Engineer: The target is an ATPase from Pseudomonadota, possibly just one domain of it.

Target sequence: MKRYIITGTPGCGKTSVIRALELTGASVVSEAATDLIAFRQAQGDIEPWKYPNFIDDIVRLQKHRQVDMCADYSDLHFYDRSPICTYALALYLGFEPSHNLMSEIKRIHKYDIYEKQAFFLENLGFITNTDARQISFEDSLKFEQIHREAYAKFGYECVVIPAKPIDERAEIILRNISE

Starting minibinder: MLKEKLTKDMTIDELIEFLKRLKKELKKEGFSNAQIREIKKEALKSLVGEDSDSILKYFKRYKV

Here is the predicted structure of the unmutated complex.
């Protein structure tokens, strides 16, 4: 079993590419942050990223989902983002990385949980659908830089997947894994 | 004590335990991993206030 991280900026088409990978027979793990944001927003907390435990809650759910997938015997597992993404998010939001976040990053390093190739979906050059964070195109470029620097900092190679149709991007990812 | 319903005031650990219980029940009823993932997403968005049995009954009506 090999675990690969799929990442990118908001609006990069990540969900559709991950679904395409699942349809080829891979197992996939949903993004923790998106689910927590949806849960809190559905209850009237419009800006959940402002509460003190937001980052640690993401880390806790990410760890749970990764550990839970140990019972899935598929050869390929794709993770919609990772604790490294959560590190980048903390820096972007102006938070210092918490003890819980750094402990999780140390755990995934110690046990080689994720393959060192992280697939980064290239920015489309604009934001077609602004998510709940309301990131401008300029802010998305800043986040993308912080994101790539975080992966390099922790020993990952970001393999950039060019802005292409969904099926072509999934094929490029699978070709990279085969090589 | 584990909370029976998906509520606004859950800690992350309580939410995780709720989702674990929901997954266990859905697997027992024969839902696929893809179905369970989508059911969890829908419950988090639309079914706050429901217990796992109510969520299960809702989705069983639409299982093919």
């Amino acid at each position: 079993m090999k675990r690969y991280i799929i990442t990118g900026t908001p609006g990069c088409g990540k969900t559709s590419v991950i679904r395409a990978l699942e349809l080829t027979g891979a197992s996939v793990v949903s993004e923790a942050a998106t689910d927590l944001i949806a849960f809190r927003q559905a209850q009237g907390d419009i800006e959940p990223w402002k509460y003190p435990n937001f980052i640690d809650d993401i880390v806790r759910l990410q760890k749970h989902r990764q550990v839970d997938m140990c019972a899935d015997y598929s050869d390929l597992h794709f993770y919609d983002r990772s604790p490294i993404c959560t590190y980048a998010l903390a820096l972007y939001l102006g938070f210092e990385p918490s003890h819980n976040l750094m402990s999780e990053i140390k755990r995934i390093h110690k046990y080689d949980i994720y393959e060192k190739q992280a697939f980064f979906l290239e920015n489309l050059g604009f934001i077609t659908n602004t998510d709940a964070r309301q990131i401008s195109f300029e802010d998305s470029l800043k986040f993308e830089q912080i994101h790539r620097e975080a992966y390099a900092k922790f020993g990952y190679e970001c393999v950039v997947i060019p802005a292409k149709p969904i099926d072509e991007r999934a094929e490029i990812i699978l070709r990279n894994i085969s090589e | 004590m584990l909370k029976e319903k998906l509520t606004k005031d859950m800690t992350i650990d309580e939410l995780i335990e709720f989702l674990k219980r929901l997954k266990k029940e859905l697997k027992k009823e024969g839902f696929s991993n893809a179905q369970i993932r989508e059911i969890k997403k829908e419950a988090l968005k639309s079914l706050v206030g429901e217990d796992s049995d109510s969520i299960l009954k809702y989705f069983k009506r639409y299982k093919v």

Analyst: All structures and binding effects here are computed, and none of these binders has been made or tested.

Engineer: True or false: changing the binder's L to V at position 15 and F to Y at position 59 would outperform the starting design.

Analyst: False, it is predicted to underperform. V15, in the first helix, still rests against target F39 as leucine does, and position 59 makes no lasting target contact either way. The contacts don't explain the drop.

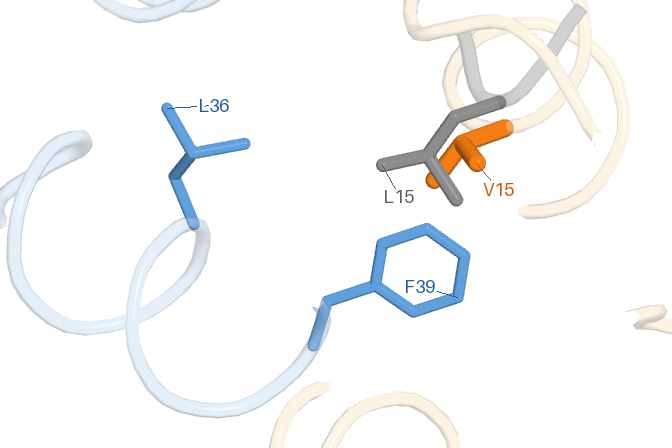
L to V at position 15 near target L36 and F39, with the old side chain gray, the new one orange and target residues blue. Only one of the repeated predictions is pictured each time, with dashes for its possible hydrogen bonds; a bond that most other predictions lack is treated as absent in the text.

Engineer: Does L to A at position 15 improve binding?

Analyst: No, predicted binding is far worse. The contact with target F39 disappears and the binder sits differently. A methyl group is probably too short to reach that aromatic ring.

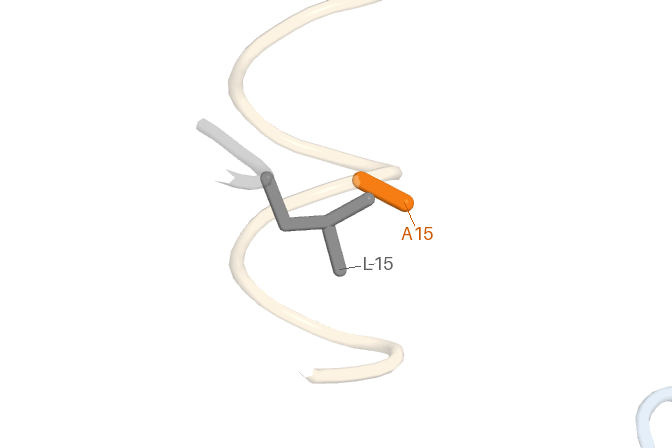
L to A at position 15, with the parent laid onto the new pose and no target residue near enough to draw.

Engineer: Is binding lower or higher after L to E at position 15 and K to E at position 23?

Analyst: Much lower in the prediction, with no reliable binding arrangement. In the parent, L15 meets target F39 and K23 forms a salt bridge with target D68. Acid against an aromatic ring and acid against acid could each hurt.

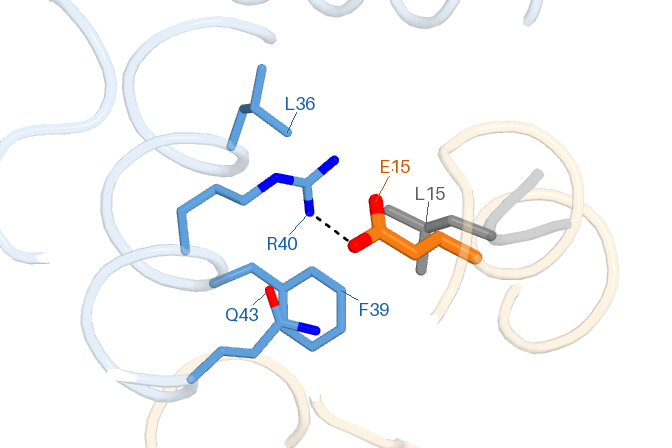
L to E at position 15, with target L36, F39, R40 and Q43.

Engineer: True or false: I to Y at position 12 would beat the parent.

Analyst: False, it is expected to do far worse, and its placement is uncertain. The parent's I12, in the first helix, nestles against target D57 and R60. Tyrosine's ring may be too bulky there.

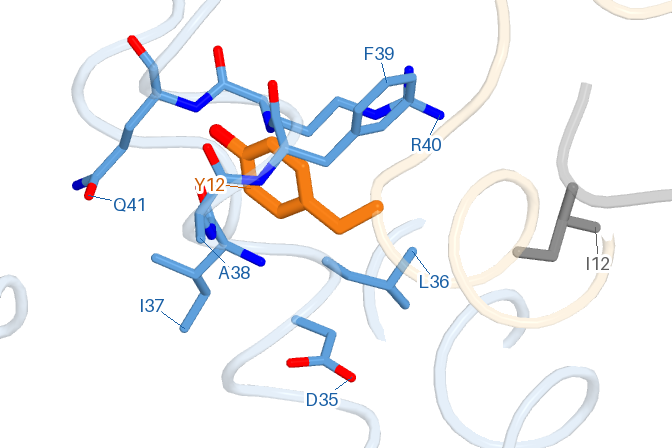
I to Y at position 12, laid onto the parent's pose near target L36, F39 and R40.

Engineer: Do L to V at position 6 and S to I at position 46 improve binding?

Analyst: No, they weaken predicted binding. Both lie in loops. L6 leans on target F39, whereas V6 only grazes it, and position 46 has no stable contact before or after. The shorter reach may be the cost, despite a new backbone hydrogen bond between binder T7 and target Q43.

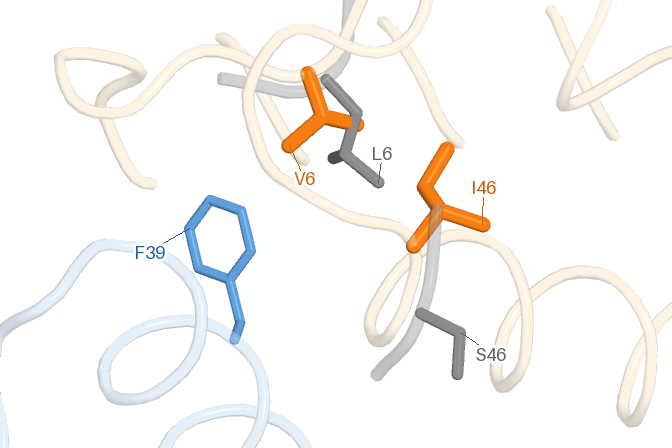
L to V at position 6 and S to I at position 46, with target F39.

Engineer: Is binding lower or higher after K to E at position 40 and K to R at position 45?

Analyst: Higher, as modelled, so this becomes the parent. In the second helix, position 40 goes from no lasting contact to a salt bridge with target R65. In the following loop, R45 keeps lysine's contact with target A38 and adds a salt bridge to target D35. Either charge pair could contribute.

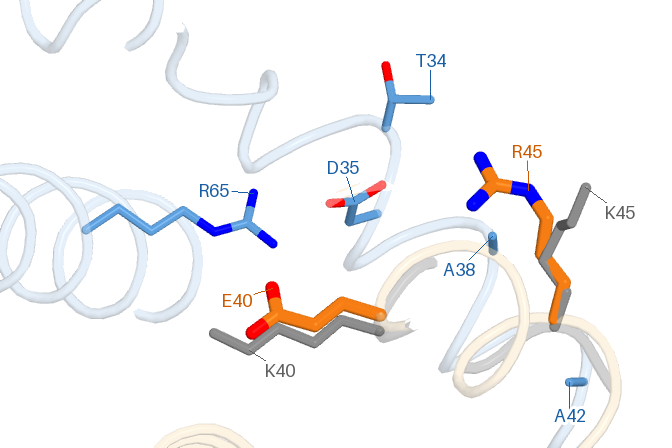
K to E at position 40 and K to R at position 45, with target T34, D35, A38 and R65.

Engineer: True or false: L to V at position 15 with D to K at position 53 would outperform this parent.

Analyst: False, the two are predicted to roughly tie, so the parent stays. V15 still meets target F39, position 53 in the third helix stays clear of the target, and binder R45 loses its bridge to target D35. Valine seems tolerable in this combination.

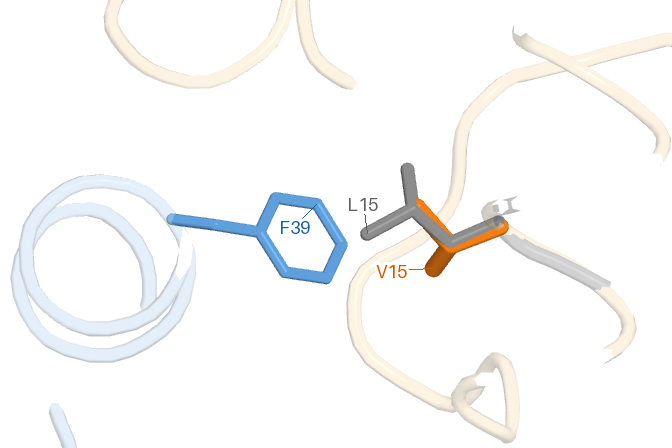
L to V at position 15, with target F39.

Engineer: Do N to K at position 33 and S to I at position 52 improve binding?

Analyst: Yes, predicted binding improves, and both carry forward. In the second helix, N33's hydrogen bond to target D72 gives way to a salt bridge from K33, which also hydrogen-bonds to target S27 and S74. Position 52 never settles against the target. Elsewhere, binder K8 gains a backbone hydrogen bond to target R40, and binder I12 reaches target L36. Lysine suits an acidic neighbor, but the credit can't be divided.

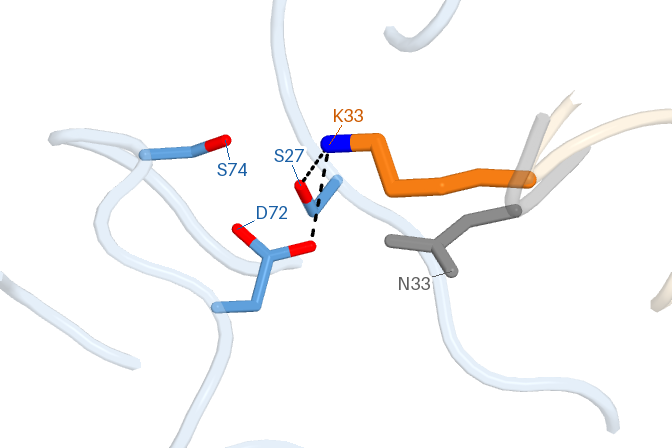
N to K at position 33, with target S27, D72 and S74.

Engineer: Is binding lower or higher after F to Y at position 59 alone?

Analyst: Neither; it is computed to be essentially the same. Neither ring engages the target from the third helix, and losing binder K8's backbone bond to target R40 has no evident cost.

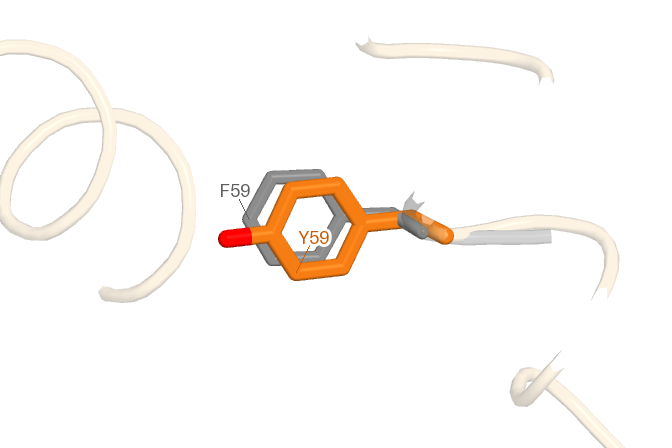
F to Y at position 59, with no target residue near enough to draw.

Engineer: True or false: K to W at position 23 with R to E at position 37 would beat the parent.

Analyst: False, the prediction is far worse and yields no trustworthy arrangement. The parent's K23 pairs with target D68, while its R37 pairs with target E22 and lies against target V28 and S30. Both positive charges go, and E37 could repel target E22, although the parent's arginine itself sits near positively charged target R19.

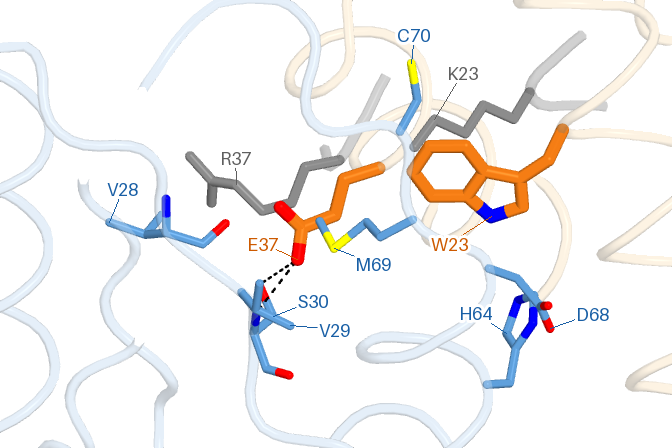
K to W at position 23 and R to E at position 37, with target V28, S30, H64 and D68.

Engineer: Does K to R at position 8 improve binding?

Analyst: No, it is roughly neutral in the model. This loop residue still lies against target Q43 with a backbone hydrogen bond. It trades its bond to target R40 for another to Q43's backbone, apparently an even exchange.

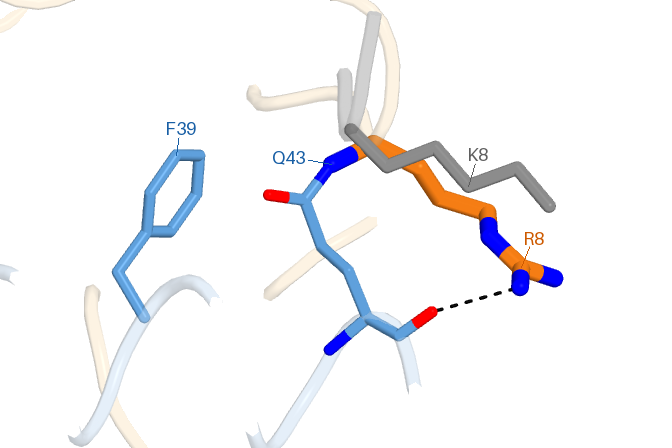
K to R at position 8, with target F39 and Q43.

Engineer: Is binding lower or higher after M to W at position 10 and I to E at position 16?

Analyst: Predicted binding is much lower, with no dependable placement. The parent's M10 only brushes target R40, but its I16 fits against target R60, L61 and H64. Burying a charge there is a plausible cause, though tryptophan might also crowd the loop.

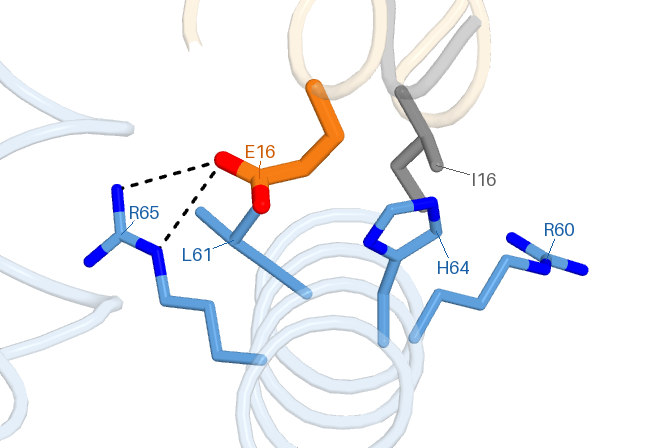
I to E at position 16, with target R60, L61, H64 and R65.

Engineer: True or false: I to N at position 12 with K to R at position 33 would outperform the parent.

Analyst: False, it is expected to fall far behind. N12 keeps target D57 but loses target L36 and R60. R33 retains the bridge to target D72, exchanging the serine hydrogen bonds for contact with target M69, and binder R45 loses its bridge to target D35. Together with the tyrosine result, this suggests position 12 needs a compact hydrophobic side chain, though the mutations aren't separated.

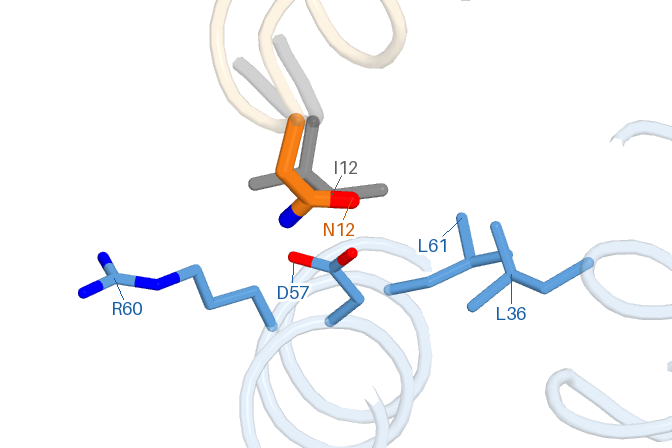
I to N at position 12, with target L36, D57, R60 and L61.

Engineer: Do M to K at position 10 and L to M at position 19 improve binding?

Analyst: No, predicted binding is about unchanged. K10 gains a backbone hydrogen bond to target R40 as binder K8 loses its own. Position 19, in the first helix, gives up only a faint contact with target L61.

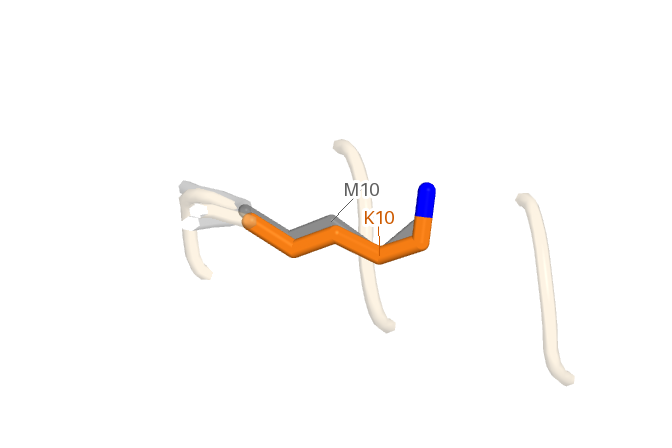
M to K at position 10, with no target residue near enough to draw.

Engineer: Is binding lower or higher after K to N at position 33 and R to K at position 45?

Analyst: Neither; these reversions are modelled as about level with the parent. N33 keeps just a hydrogen bond to target D72. K45 loses target D35 and A38 and skims A42, but binder K41 picks up the bridge to D35, perhaps compensating. So K33 and R45 may not account for the earlier gains.

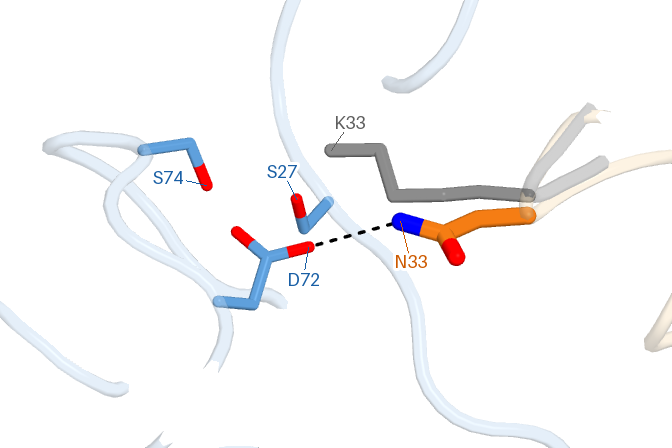
K to N at position 33, with target S27, D72 and S74.

Engineer: True or false: M to S at position 10 would beat the parent.

Analyst: True, it is predicted to bind better and becomes the parent. Where methionine hardly touches target R40, S10 makes a backbone hydrogen bond, replacing binder K8's. Binder T7 gains one to target Q43, and binder R45 presses against target D35. The lysine variant also bonds to R40 without improving, so that bond alone is an unlikely explanation. A small side chain may let the loop settle better.

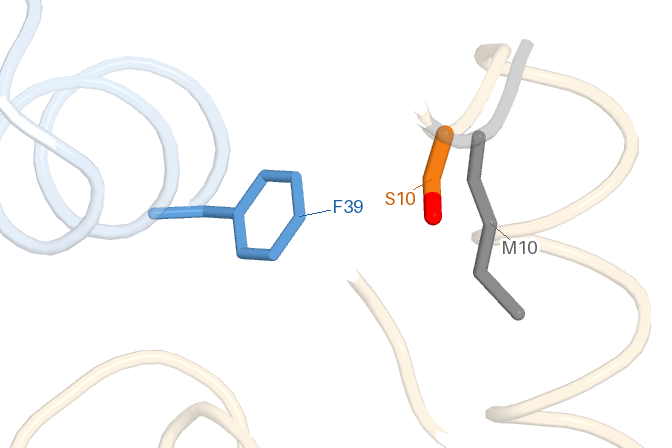
M to S at position 10, with target F39.

Engineer: Do L to V at position 19 and R to M at position 45 improve binding?

Analyst: No, computed binding gets worse. V19 loses light contacts with target L61 and R65. M45 keeps target A38 but loses the salt bridge to target D35 and a hydrogen bond to target T34's backbone. Binder L44 also leaves D35, although binder E40 regains target R65. Unlike the lysine reversion, no other residue takes over the D35 bridge, which may matter.

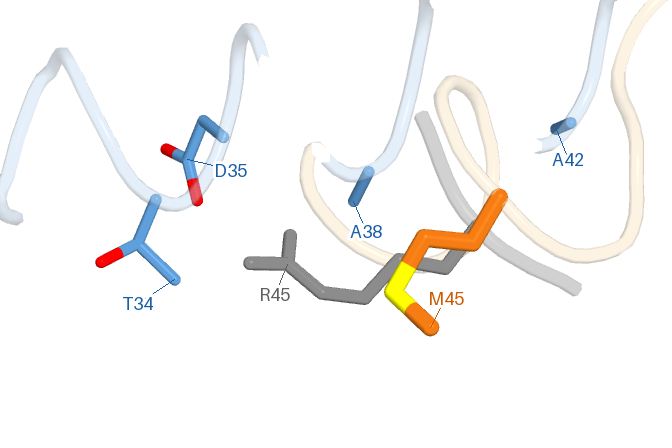
R to M at position 45, with target T34, D35, A38 and A42.

Engineer: Which design is best overall?

Analyst: The one carrying S10, K33, E40, R45 and I52. It is predicted to bind far better than the start, with a confidently modelled interface.

Final sequence: MLKEKLTKDSTIDELIEFLKRLKKELKKEGFSKAQIREIEKEALRSLVGEDIDSILKYFKRYKV

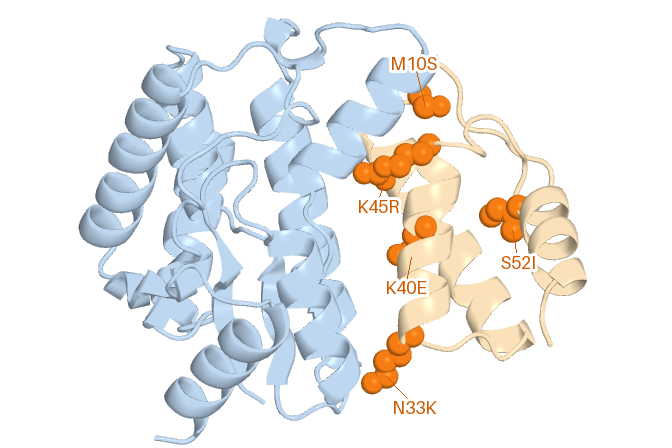
The final complex, with the target pale blue, the binder pale orange and side chains that differ from the start as orange spheres.

Engineer: What does this target want from a binder?

Analyst: The predictions favor hydrophobic side chains around target F39, supplied by binder L6, L15, L44 and V48, and isoleucines at binder positions 12 and 16 against the target helix spanning D57 to H64. They favor positive residues facing the target's acids: binder K23 for D68, R37 for E22, and R45 or K41 for D35. Binder D13 pairs with target R60, and position 33 accepts lysine or asparagine beside target D72. Serine suits binder position 10, in a loop that hydrogen-bonds through backbone atoms to target R40 and Q43.

They disfavor alanine at binder position 15 and tyrosine at 12. Less certainly, because those mutations come in pairs, they argue against polar or charged residues at 12, 15 and 16, and against removing the positive charges that face the target's acids.